User: Which surface of the Myroides bacterial Ig-like domain-containing protein does this 91-residue minibinder cover?

Target: MNKKITLPVMAALALMMAGCPKAKEPEVQEEVIEEVVTEAPKEKESLEKVSNEVTLVLDQVAFDKVPESIHLTITNQSASDINTGSDYTISVLKGDSWELMDMEGIGFDRMIHPIGPGEGVGFDINLFTKELKYEKGTYKITKQLGNDSGSFTKEVEFVIK

Starting binder: LEEKIVKAFNKFLDNAPGDPKRKEAIREGFKKDLGNPDNKEYEKLSDTYLLVAVRVKLANGERILFVFLFRWDKDEKEYVAVGFAAEPLPQ

Structure prediction before any mutation:
């Protein structure tokens, strides 16, 4: 409340460490031993394993005022090719539940963006501040990703202080 | 709380692309600097959300600000990292 974290304006592009893949799954399987002990040796990894090896990172997660856009980097540390569209949704936290912000009338192109193993793709996430009203609060961005086996979603949150 | 910061940091770093030697230097700097309260800042945004910033200085002199957005999970009684940012700091 009184102590504000001062967020530098400089983009943290160098920190994304572009180009070098890094695999490892720190928290993904703390409970795998417990229930799903199927390390079935399938070349087509399970969607759950792939999802746990895909990471969404924003260039900033807390703002004093709503930005026009936020840069999102999606990295694929799985062994599988995945893809995603240009579309996303934004939700605002209301009490204990997420309310989807009304993006009707906002169109996305229909491009498919492939993300190979060890690769990353960046997206400028437009917050559509002329169409959407942002107040102080917590928001999340949701992306749908997938491959031939199906789709999954990943989410990342940010705060407007 | 410090152990949750370490867990979130390691998850981020393990999943980030990049040169393994550079990532190891960042991990070492983070471990060294996390123990100093002067390198950490906390901002409680609500009863549920906590923002944590950690300043890290690498052996090569680079300075990095790591920012973590935590949500309090009432059922598990623990903070869960839901957002990450990292920014270079000027010398």
């Amino acid at each position: 409340m009184n102590k504000k974290i001062t967020l530098p304006v400089m983009a943290a592009l160098a920190l994304m460490m572009a180009g070098c893949p890094k695999a490892k799954e720190p928290e993904v399987q703390e409970e795998v031993i417990e229930e799903v002990v199927t390390e079935a040796p399938k070349e087509k990894e399970s969607l759950e394993k792939v999802s746990n090896e895909v990471t969404l990172v924003l260039d900033q997660v807390a703002f004093d005022k709503v930005p026009e856009s936020i840069h999102l980097t999606i990295t694929n540390q799985s062994a599988s090719d995945i893809n995603t569209g240009s579309d996303y949704t934004i939700s605002v936290l209301k009490g204990d539940s997420w309310e989807l912000m009304d993006m009707e009338g906002i169109g996305f192109d229909r491009m498919i963006h492939p993300i190979g193993p060890g690769e990353g793709v960046g997206f400028d996430i437009n917050l559509f501040t002329k169409e959407l009203k942002y107040e102080k609060g917590t928001y999340k961005i949701t992306k749908q990703l997938g491959n031939d086996s199906g789709s999954f979603t990943k989410e990342v949150e940010f705060v407007i202080k | 709380l410090e152990e949750k910061i370490v867990k979130a940091f390691n998850k981020f770093l393990d999943n980030a692309p990049g040169d393994p030697k550079r990532k190891e230097a960042i991990r070492e700097g983070f471990k060294k600097d996390l123990g100093n309260p002067d390198n950490k800042e906390y901002e409680k945004l609500s009863d549920t959300y906590l923002l944590v910033a950690v300043r890290v200085k690498l052996a090569n002199g680079e300075r990095i600000l790591f920012v973590f957005l935590f949500r309090w999970d009432k059922d598990e009684k623990e903070y869960v990292a839901v957002g990450f940012a990292a920014e270079p700091l000027p010398q």

Model: It covers the target's strands around Val57 and Glu157, the loop through Ala62 and part of the N-terminal stretch. All structures and binding outcomes here are computational estimates, and none has been measured.

User: What does p.Pro88Trp do in the binder's fourth strand?

Model: Predicted binding is about the same. Proline grazes target Met10, while tryptophan rests on target Ala12 without evident benefit. The start remains the incumbent, the best design so far and the basis for the next mutant.

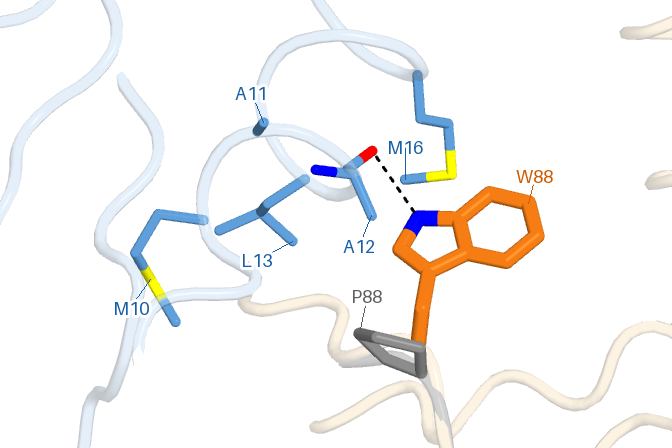
The p.Pro88Trp swap near target Met10 and Ala12, with the old side chain gray, the new orange and target residues blue. The close-ups each come from a single predicted structure, whose polar contacts are dashed; the text follows the consensus of the predictions, so the two can differ.

User: And p.Gly18Val + p.Leu51Trp?

Model: This mutant underperforms in silico and is dropped. The binder's loop Gly18 skims target Cys20, and its second-strand Leu51 meets target Ile5 and Ala62. The mutant cannot be placed reliably; added bulk at either position could be responsible.

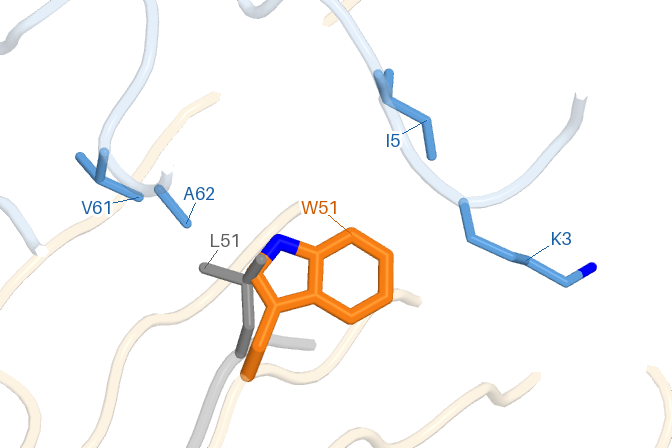
The p.Leu51Trp swap with target Ile5 and Ala62.

User: What about p.Lys11Arg in the first helix?

Model: The model sees little difference, so lysine stays. Neither positive side chain keeps in contact with the target.

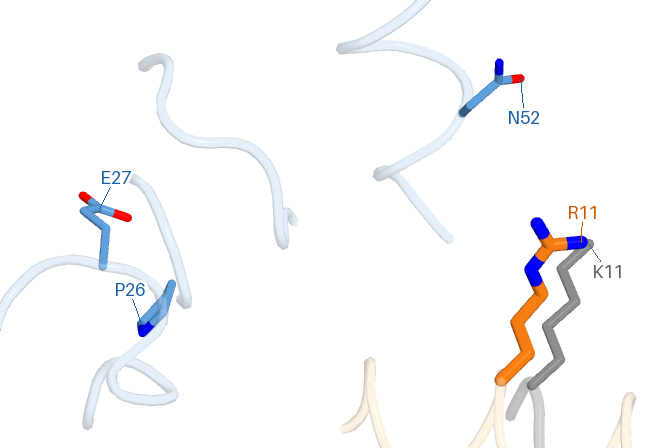
The p.Lys11Arg swap with target Pro26, Glu27 and Asn52.

User: How does p.Ala86Pro fare in the fourth strand?

Model: It is a far better predicted binder and becomes the incumbent. Alanine lies against target Leu15, proline against target Ala12. The binder shifts, and its Phe84 gains packing with target Val57 and a backbone-to-backbone hydrogen bond with target Leu58. Proline's restricted backbone may favor that pairing.

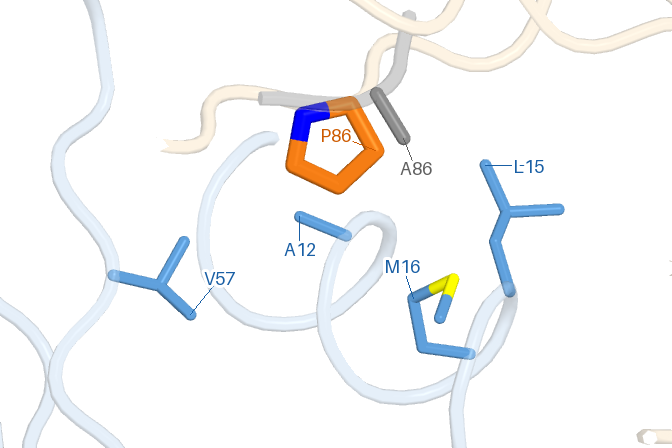
The p.Ala86Pro swap with target Ala12, Leu15 and Val57.

User: And p.Tyr49Ala in the second strand?

Model: That is expected to hurt, so tyrosine stays. It lies against target Leu93, Thr138 and Glu157 and hydrogen-bonds to the glutamate, contacts alanine seems too short to make. The binder also moves: its Glu43 loses packing with target Lys161, while its Asn15 backbone gains a hydrogen bond to target Thr55.

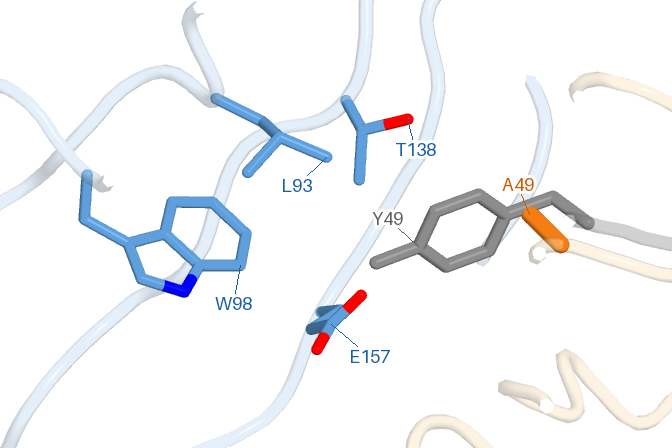
The p.Tyr49Ala swap with target Leu93, Thr138 and Glu157.

User: What happens with p.Leu45Met + p.Val82His?

Model: The mutant is far less likely to bind, by the model, and is set aside. The binder's loop Leu45 covers target Val159 and Lys161, while its fourth-strand Val82 packs against and pairs backbones with target Glu157. With no trustworthy placement for the mutant, neither swap can be singled out.

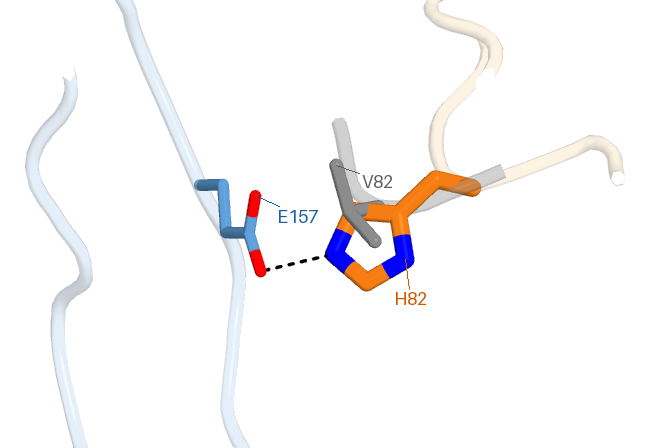
The p.Val82His swap with target Glu157.

User: What of p.Glu87His in the fourth strand?

Model: It outperforms the incumbent in silico and replaces it. Glutamate has no lasting contact, whereas histidine brushes target Pro8 and Asp59, and the binder's Asn15 backbone gains a hydrogen bond to target Thr55. Removing a negative charge near the aspartate may ease repulsion.

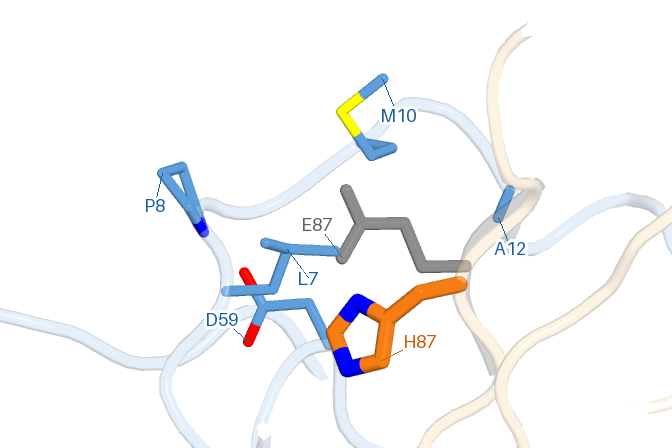
The p.Glu87His swap with target Pro8 and Asp59.

User: And p.Leu45Met alone?

Model: It comes out roughly level in silico, so leucine stays. Methionine keeps the contact with target Val159 and adds target Lys161. Among mixed changes elsewhere, binder Phe12 meets target Val57, but binder Phe84 loses its backbone bond. This tolerance points to p.Val82His in the earlier pair, although the incumbent has since changed.

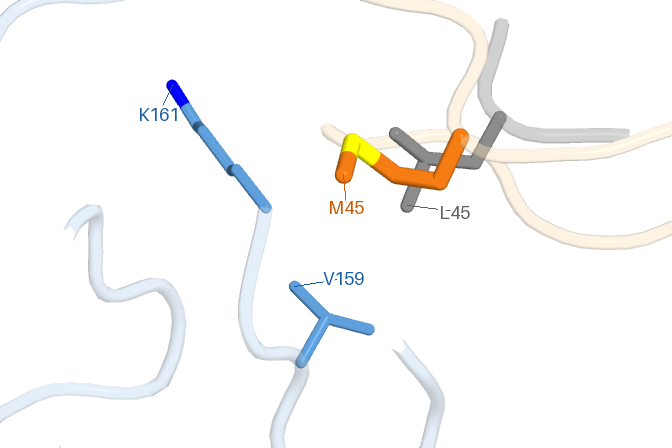
The p.Leu45Met swap with target Val159 and Lys161.

User: What does p.Glu41Ser do in the first strand?

Model: Expected binding hardly moves, and the incumbent stands. Neither residue steadily engages the target.

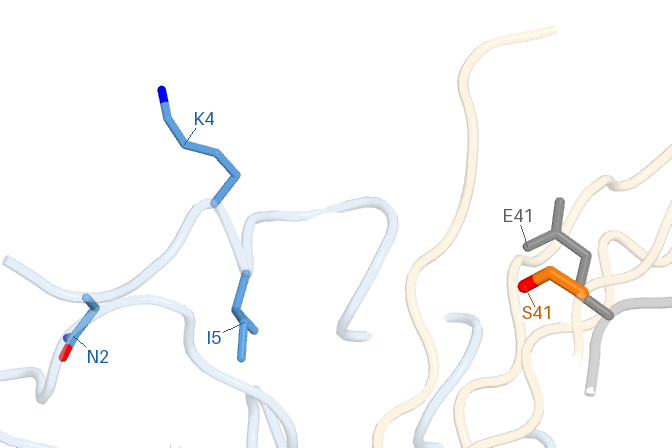
The p.Glu41Ser swap with target Asn2, Lys4 and Ile5.

User: And p.Val67Phe in the third strand?

Model: This is a far poorer predicted binder, so valine stays. Valine sits against target Val61, while phenylalanine meets target Ile5 and Leu7. Binder Glu41 and Glu43 also gain N-terminal contacts, but the hydrogen bonds to target Thr55 and Leu58 and packing against target Gln77 disappear. The ring may be too large for the original fit.

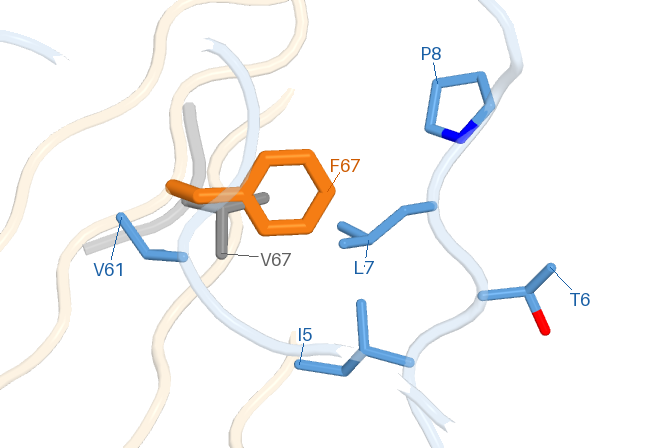
The p.Val67Phe swap with target Ile5, Leu7 and Val61.

User: How about p.Pro17Ala, in the loop after the first helix?

Model: It underperforms in silico and is not kept. Proline nestles against target Met17, Thr75 and Gln77, while alanine makes only glancing contacts. Other contacts rearrange too, but losing the ring's packing and rigidity is a plausible cause.

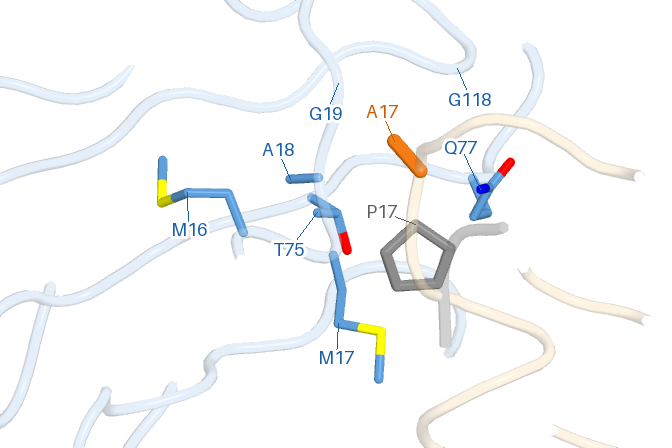
The p.Pro17Ala swap with target Met17, Thr75 and Gln77.

User: And p.Ala16Leu + p.Leu51Ile?

Model: The prediction is essentially unchanged, and neither swap is carried forward. In the binder's loop, Leu16 turns alanine's light touch on target Thr55 into packing, while binder Ile51 loosens leucine's contact with target Ala62. These effects may offset each other.

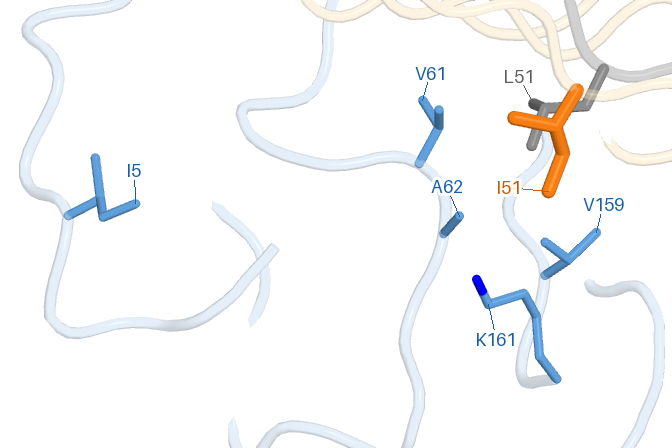
The p.Leu51Ile swap with target Ala62, Val159 and Lys161.

User: What comes of p.Tyr42Ile + p.Phe84Val?

Model: The pair is expected to help greatly, giving a new incumbent. Binder position 42, in the first strand, has no stable target contact either way. Binder Val84 retains phenylalanine's packing with target Val57 and backbone bond to target Leu58, and binder Pro88 gains target Ala11. These contacts do not explain so large a gain, and neither swap can take sole credit.

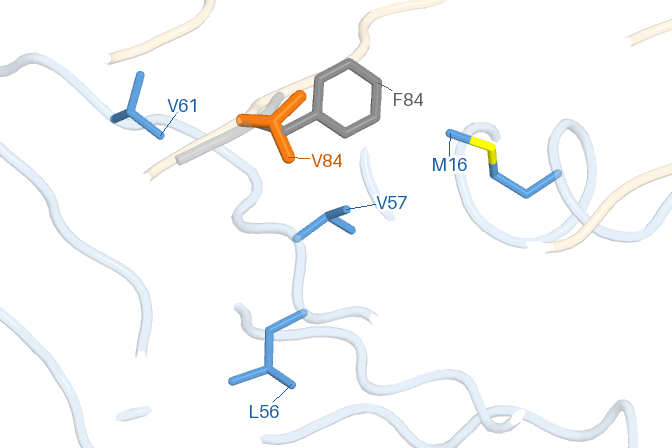
The p.Phe84Val swap with target Leu56, Val57 and Val61.

User: And p.Leu45Lys?

Model: By the model, binding becomes far less likely, so leucine stays. It covers target Val159, whereas the lysine mutant has no dependable placement. Since methionine is tolerated, the trouble is probably a positive charge beside that nonpolar valine and target Lys161.

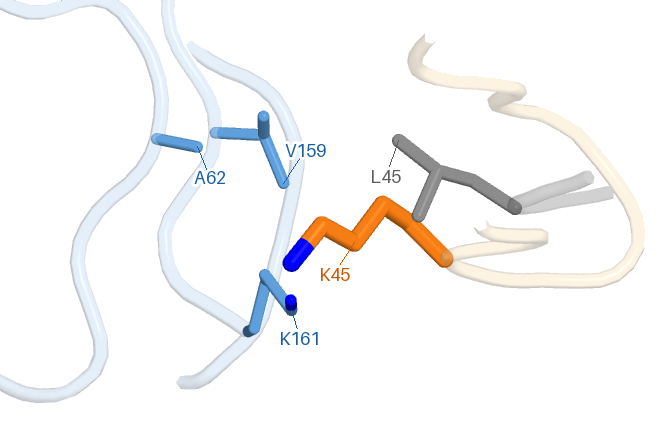
The p.Leu45Lys swap laid onto the earlier design's pose, with target Val159 and Lys161.

User: What about p.Arg71Gly + p.His87Phe?

Model: It underperforms severely in silico and is dropped. The binder's third-strand Arg71 forms a salt bridge with target Glu157, and its His87 now rests on target Pro8 and hydrogen-bonds to the target's Asp59 backbone. The mutant's placement is uncertain. Neither replacement offers the same polar chemistry, so either could contribute.

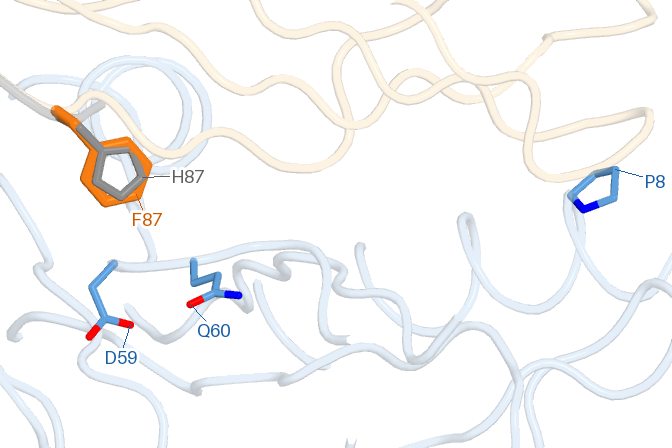
The p.His87Phe swap with target Pro8, Asp59 and Gln60.

User: And p.Phe68Ile in the third strand?

Model: It is a better predicted binder and is kept. Phenylalanine has no persistent target contact, and isoleucine only grazes target Val61. Binder Phe12 gains target Val57 as binder Val84 loses it, while binder Asn15 meets target Glu53 and hydrogen-bonds to the target's Asn52 backbone. The benefit may be indirect, through repacking that adjusts the first helix.

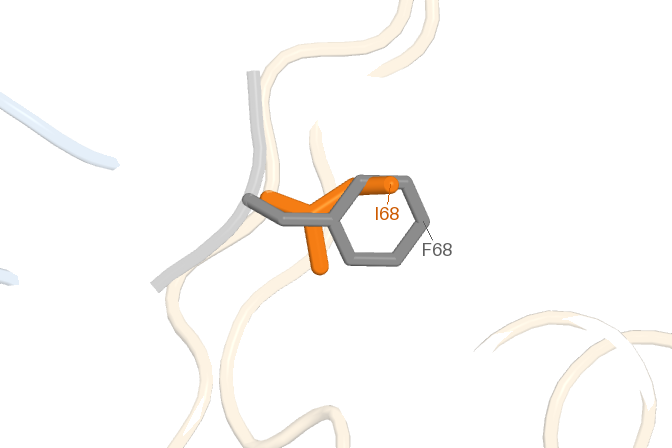
A close-up of the p.Phe68Ile swap.

User: Which design is best overall?

Model: The one carrying p.Tyr42Ile + p.Phe68Ile + p.Phe84Val + p.Ala86Pro + p.Glu87His. It far outperforms the start in silico, with a confidently predicted interface.

Final binder: LEEKIVKAFNKFLDNAPGDPKRKEAIREGFKKDLGNPDNKEIEKLSDTYLLVAVRVKLANGERILFVILFRWDKDEKEYVAVGVAPHPLPQ

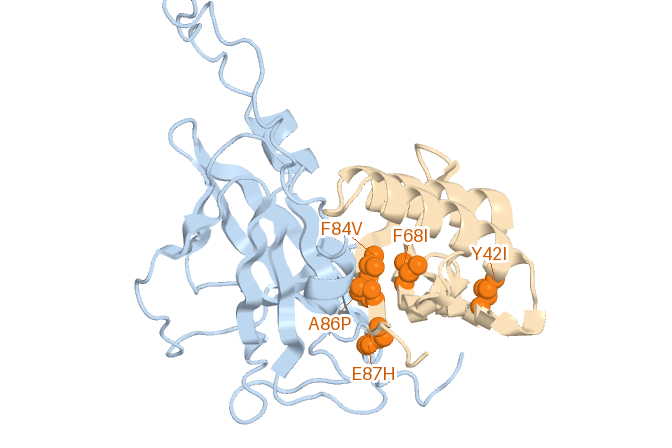
The final complex, with the target pale blue, the binder pale orange and side chains that differ from the start as orange spheres.

User: What does this target want from a binder?

Model: The predictions favor backbone pairing from binder Val82 and Val84 to target Glu157 and Leu58, with rigid Pro86 and hydrogen-bonding His87 further along the binder strand. Around target Glu157, the favored design keeps the binder's aromatic Tyr49, nonpolar Leu69 and positive Arg71, though only tyrosine's contribution is isolated.

They also favor an uncharged, nonpolar side chain at binder position 45 against target Val159, compact Val67 against target Val61, Pro17 against target Thr75 and Gln77, and isoleucine over phenylalanine at binder position 68. On the binder, they argue against lysine at 45, a bulky ring at 67 and trimming 17 or 49 to alanine, and less certainly against histidine at 82.